A lone phenylalanine lay among arginines and lysines at the site studied on the target, an HxlR family transcriptional regulator from Leptotrichiaceae. The site also included a loop bearing isoleucine, proline and valine.

Target sequence: MVLIKIQKAFEILGKKWSGLVLYTLLEDPMRFTDIRRNIPELSDRVLAERLKELERLQLVKRNVYTRIPVKVEYELTKKGKELEKSMREIEIWAEDNL

Starting minibinder, 87 residues: QRFSLADIYVLADAISDEEDPYKAFERYARKRGKTIDEVLDMIFEAGEVIDDDDKELYRLLLEDLAEILEESGNYELAEKVKRKLSQ

In silico complex, binder last:
């Protein structure tokens, strides 16, 4: 049913910081500390929790490059990238109305 | 204060893509009022409590730290990390 699915989408996007983390990742893969820097009120521990949850939901993936030293980046999955148009429309609405 | 998965990410980021990763590691420790030896102990403790999904990243980070310490001439600290890896 459409209402059940849209309710789930709002629960995901409406969880504190989750929408901003997804929004921050729209342009490029980012390191943990780069994401953190873009959301200054977010603590490191909460960011780690949100990324783990978004990974479980298959919206974000963690890339571990076995260079020396190791490099870790996060990026949107294909499923997560499908939110881009919606996130951009929300951004436009916010700029116009808030 | 006990280290967590978040601290593993922050340390990995701090030394990644650095011209001098040992200096970056030293700076990381200094910002937290710790010696490198103390940071190693705290990272080892974090390794005891992280999820299995994160253990591979933890192991890769320890391997990098051992190499960084060895290449900088910090052989005793490098051996400390290598001993942990062999457990």
């Amino acid at each position: 049913m459409v209402l059940i699915k849209i309710q789930k989408a709002f629960e995901i996007l409406g969880k504190k910081w989750s929408g901003l983390v997804l929004y921050t990742l729209l342009e490029d893969p980012m390191r943990f500390t780069d994401i953190r820097r873009n959301i200054p009120e977010l603590s490191d521990r909460v960011l780690a929790e949100r990324l783990k949850e978004l990974e479980r939901l298959q919206l974000v993936k963690r890339n571990v490059y076995t260079r020396i030293p190791v490099k870790v980046e996060y990026e949107l999955t294909k499923k997560g990238k499908e939110l881009e148009k919606s996130m951009r429309e929300i951004e436009i609405w916010a700029e116009d109305n808030l | 204060q006990r280290f967590s998965l978040a601290d593993i990410y922050v340390l990995a980021d701090a030394i990644s893509d650095e011209e001098d990763p040992y200096k970056a590691f030293e700076r990381y420790a200094r910002k937290r009022g710790k010696t490198i030896d103390e940071v190693l102990d705290m990272i080892f403790e974090a390794g005891e409590v992280i999820d299995d999904d994160d253990k591979e990243l933890y192991r890769l980070l320890l391997e990098d730290l051992a190499e960084i310490l060895e290449e900088s001439g910090n052989y005793e600290l490098a051996e400390k990390v290598k001993r942990k890896l062999s457990q």

All structures and effects on binding were computed rather than measured. Each design was made from the best one so far, called the parent, and compared with it. Residues belong to the binder unless marked as the target's.

## Design 1

Ser16 to Glu with Asp54 to Trp was predicted to weaken binding greatly. In helix 1, Ser16 had only grazed the target, whereas Glu formed a salt bridge with target Arg31. In helix 4, Trp rested against target Arg62 but gave up the aspartate's salt bridges to target Lys52 and Arg62. Losing that charge pairing was a plausible cause, though neither edit was tested alone.

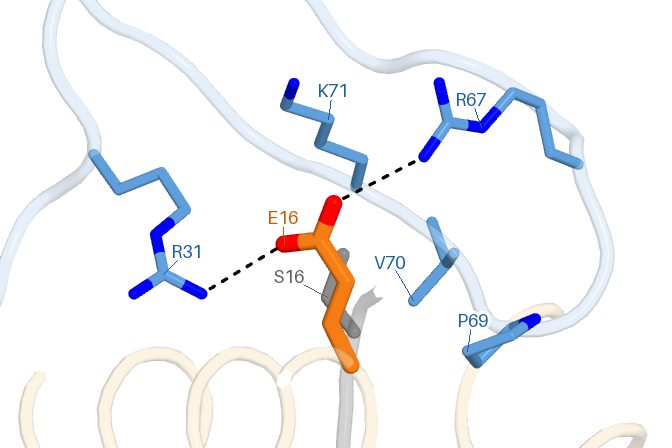
Ser16 to Glu near target Arg31, Pro69 and Lys71, with the old side chain gray, the new one orange and target residues blue. Here and below, any dashes link polar atoms that lie close in one sampled model; only those that persist from model to model count as bonds in the text.

## Design 2

Asp64 to Val, in helix 4, underperformed in silico. Asp had touched target Pro69 and hydrogen-bonded to the backbone of target Val70. Val lay against both residues but could not form that bond, suggesting that this largely hydrophobic loop still needed a polar partner for its backbone.

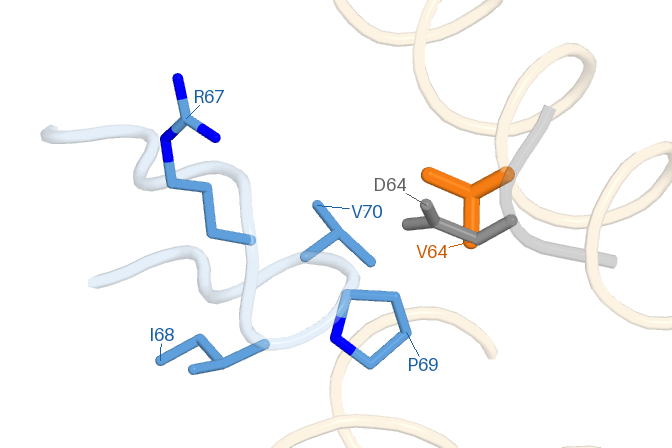
Asp64 to Val beside target Arg67, Ile68, Pro69 and Val70.

## Design 3

Together, Val10 to Ala and Leu60 to Ser were computed to be highly unfavorable. Val10, in helix 1, had packed against target Phe32 and Thr33, and Ala scarcely reached the latter. In helix 4, Ser kept the leucine's contact with target Val70 but lost target Thr66. Reduced nonpolar packing probably mattered, although each edit's share was unknown.

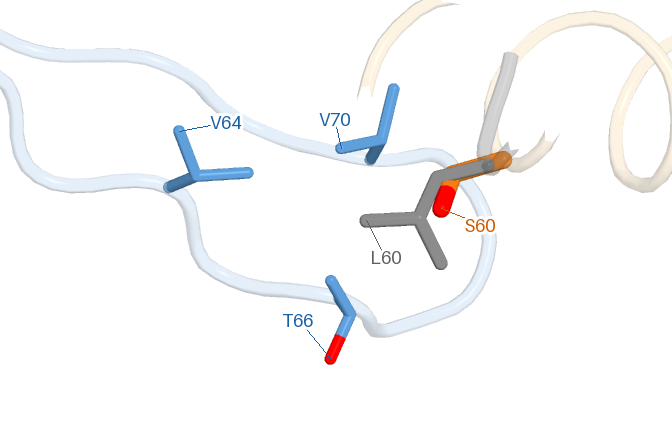
Leu60 to Ser near target Val64, Thr66 and Val70.

## Design 4

Asp64 to Glu left predicted binding essentially unchanged. The longer acid retained the hydrogen bond to the target's Val70 backbone and the contact with target Pro69, so extra length appeared tolerable while that bond survived.

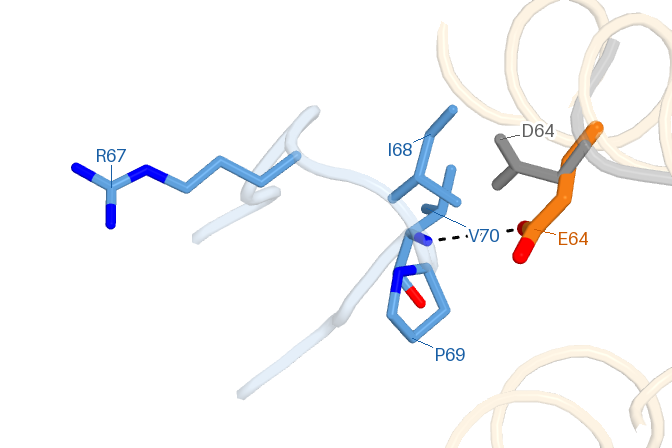
Asp64 to Glu beside target Ile68, Pro69 and Val70.

## Design 5

Leu60 to Met was computed to be about neutral. Met stayed against target Thr66 and exchanged target Val70 for target Val64, apparently an even trade of hydrophobic contacts.

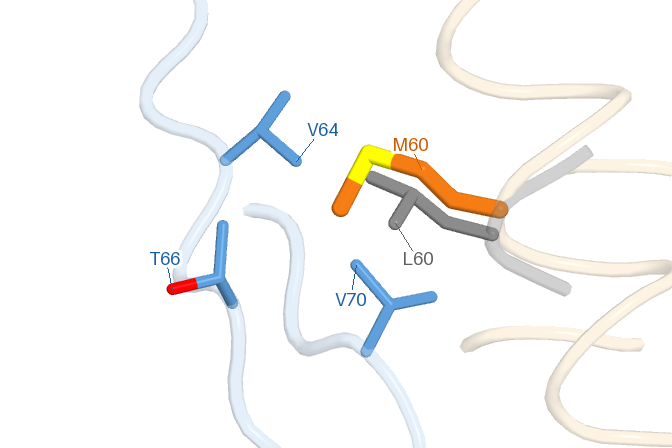
Leu60 to Met with target Val64, Thr66 and Val70.

## Design 6

Asp64 to Asn performed much like the parent in silico. The neutral amide still touched target Pro69 and bonded to the backbone of target Val70. Taken with the Val and Glu results, this implied that hydrogen bonding mattered more here than charge.

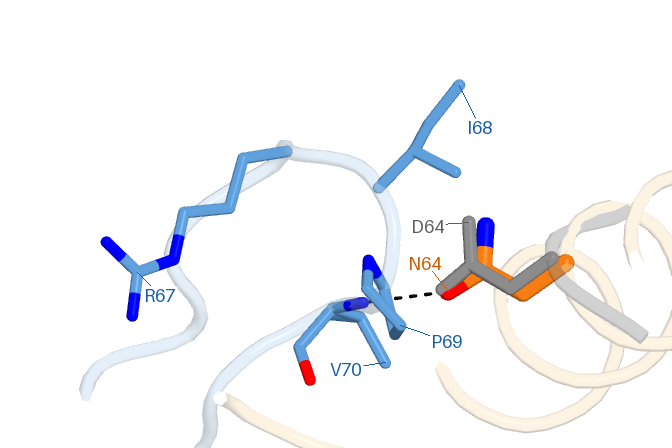
Asp64 to Asn beside target Ile68, Pro69 and Val70.

## Design 7

Asp13 to Asn, in helix 1, was predicted to weaken binding sharply. Asp had hydrogen-bonded to the backbone of target Phe32 and Thr33, to the side chain of that threonine and, through its own backbone, to target Arg31. Of these bonds, Asn kept only that to the threonine side chain. A carboxylate accepts hydrogen bonds on both oxygens, which probably suited the target's backbone NH groups better than an amide did.

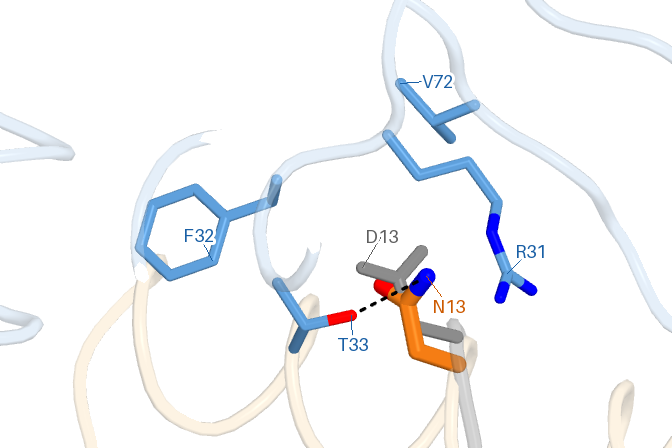
Asp13 to Asn among target Arg31, Phe32, Thr33 and Val72.

## Design 8

Ala6 to Ile, also in helix 1, underperformed badly in silico. Ala had touched only target Asp44, while Ile also reached target Phe32, Arg45 and Ala48. However, hydrogen bonds from Arg2 to target Arg45 and from Tyr9 to target Tyr74 disappeared. Their loss need not have been the cause, but the branched side chain may have disturbed how the helix sat.

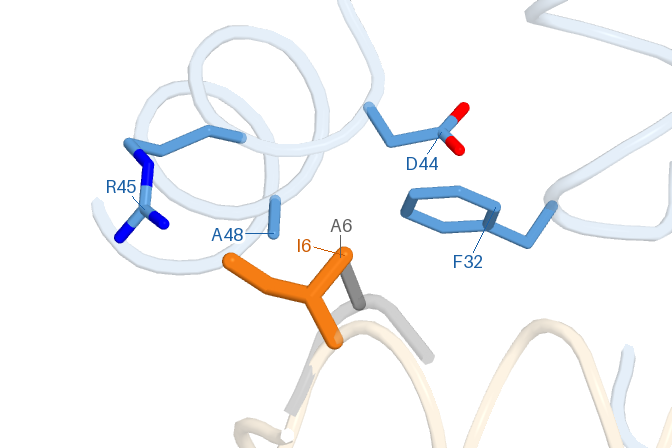
Ala6 to Ile near target Phe32, Asp44, Arg45 and Ala48.

## Design 9

Changing Asp53 to Thr in helix 4 made little computed difference. Thr kept the backbone hydrogen bond to target Arg62 and added a bond to target Lys52. The Arg2 and Tyr9 bonds lost in design 8 vanished here too, suggesting that they alone did not explain that result.

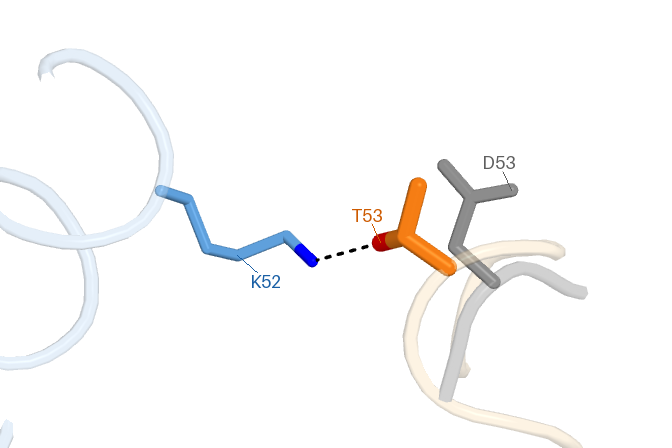
Asp53 to Thr beside target Lys52.

## Design 10

Asp13 to Asn combined with Leu60 to Gly was computed to be strongly unfavorable. Asn again lost the bonds to the backbone of target Phe32 and Thr33, and Gly surrendered nearly all the leucine's packing on target Thr66 and Val70. Since Asn13 alone had carried a large penalty, the glycine's effect could not be judged.

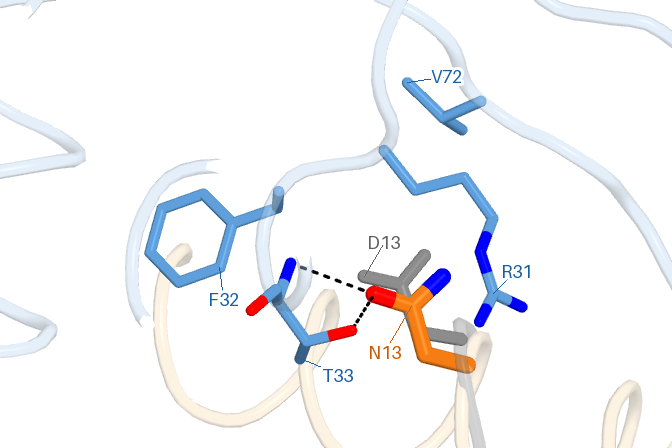
Asp13 to Asn with target Arg31, Phe32 and Thr33.

## Design 11

With Arg2 to Tyr and Pro21 to Phe, predicted binding stayed about level. In the N-terminal loop, Tyr lost the backbone hydrogen bond to target Arg45 and found no lasting partner. In helix 2, Phe kept the proline's contact with target Pro69 and added target Ile68. Either both effects were small or they cancelled.

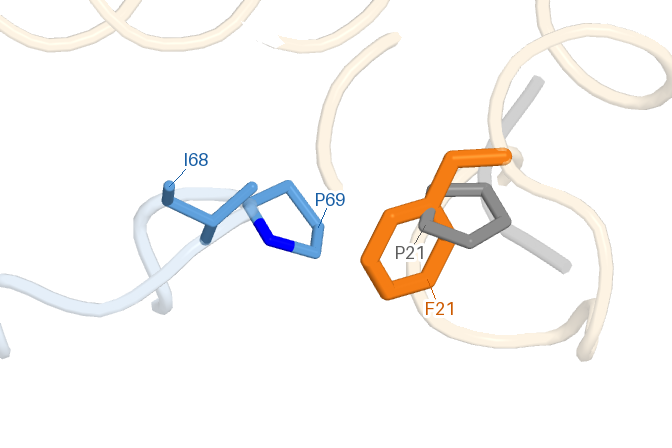
Pro21 to Phe near target Ile68 and Pro69.

## Design 12

Asp13 to Leu was predicted to weaken binding severely. The binder could not be placed reliably on the target, so no new contacts could be read. Leu resembles Asp in shape but has no polar side-chain atoms, consistent with a need for the carboxylate's hydrogen bonds.

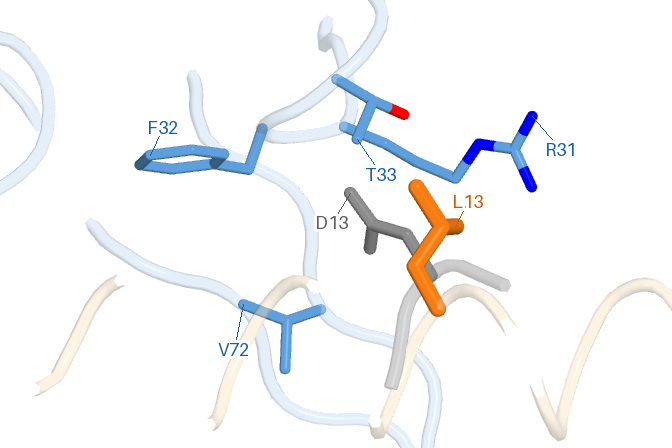
Asp13 to Leu with target Arg31, Phe32 and Thr33.

## Design 13

The pairing of Ala6 to Gln and Asp13 to Tyr greatly underperformed in silico. Again, no dependable binding arrangement emerged. Enlarging Ala6 beside target Asp44 and removing the carboxylate facing target Thr33 were both plausible causes.

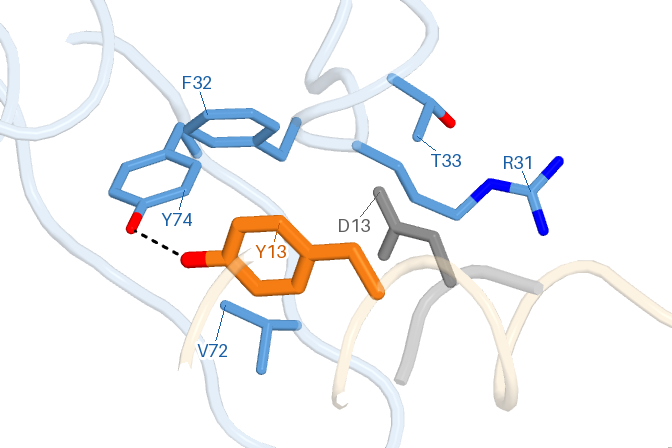
Asp13 to Tyr with target Arg31, Phe32, Thr33 and Tyr74.

## Design 14

Glu67 to Val, in helix 4, had no clear effect on predicted binding. Glu had leaned on target Ile68, whereas Val made no persistent contact, so that interaction seemed dispensable.

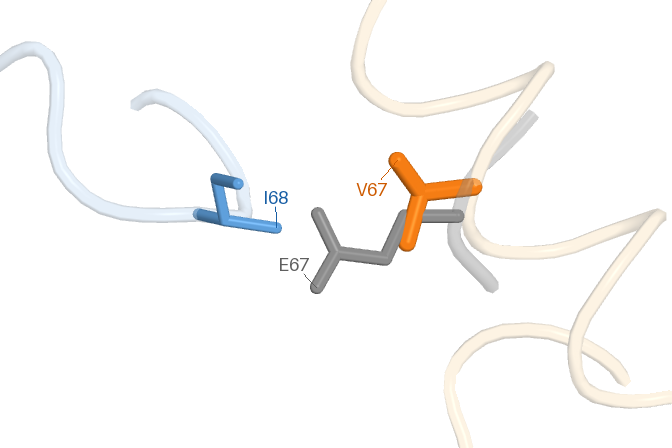
Glu67 to Val near target Ile68.

## Design 15

Ile15 to Leu with Ser16 to Asp was predicted to strengthen binding, and both edits were carried forward, replacing the starting design as parent. Leu touched target Pro69, as Ile had. Where Ser had made only glancing contact, Asp formed salt bridges with target Arg31 and Arg67 and lay against target Lys71. Neighboring Asp17 lost its salt bridge to target Lys71 and gained one to target Arg31. Added negative charge in this basic patch was a likely explanation, but the edits were not separated.

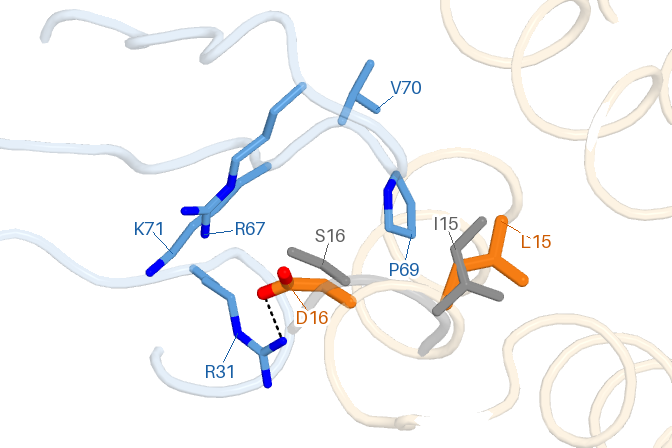
Ser16 to Asp and Ile15 to Leu near target Arg31, Arg67, Pro69 and Lys71.

## Design 16

Tyr9 to Leu, in helix 1, outperformed the new parent in silico and was kept. Tyr had packed against target Phe32, Arg62, Val72 and Tyr74, hydrogen-bonding to the arginine and the tyrosine. Leu retained only the packing on target Phe32 and Tyr74, while Leu5, Asp51 and Asp54 gained packing on target Lys52. The smaller side chain may have let the binder settle differently, though the contacts did not clearly explain the gain.

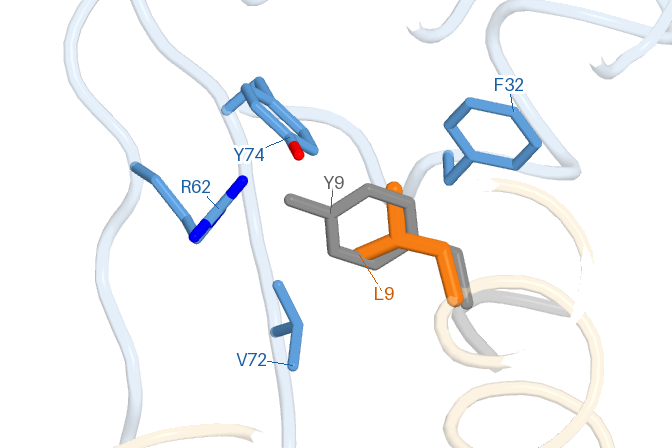
Tyr9 to Leu among target Phe32, Arg62, Val72 and Tyr74.

## Final design and target preferences

Design 16 was the best overall. It carried Tyr9 to Leu, Ile15 to Leu and Ser16 to Asp, far outperformed the start in silico, and had a confidently predicted interface.

Final sequence: QRFSLADILVLADALDDEEDPYKAFERYARKRGKTIDEVLDMIFEAGEVIDDDDKELYRLLLEDLAEILEESGNYELAEKVKRKLSQ

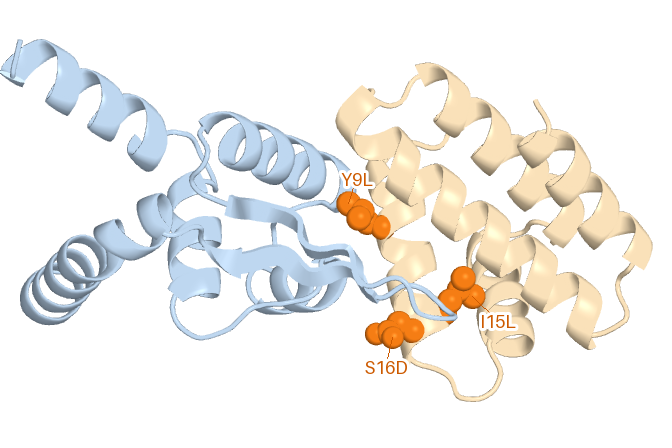
The final complex, with the target pale blue, the binder pale orange and side chains differing from the start as orange spheres.

The predictions favored a binder that met this basic site with well-placed acids and moderately sized hydrophobic side chains. The clearest requirement was Asp13, bonded to the backbone of target Phe32 and Thr33. The best design also set Asp16 and Asp17 against target Arg31, and Asp51 and Asp54 against target Lys52, with Asp54 reaching target Arg62 as well. Position 64 favored a hydrogen-bonding partner for the target's Val70 backbone, with Asp, Glu and Asn serving about equally. For packing, Leu was preferred to Tyr at position 9 beside target Phe32, Ala was preferred to Ile at position 6, and Leu or Met suited position 60.

The predictions argued against replacing Asp13, even with Asn, adding bulk at position 6, or making position 64 nonpolar. Shrinking Val10 and Leu60 or putting Trp in place of Asp54 also looked unfavorable, though that evidence came only from combined edits.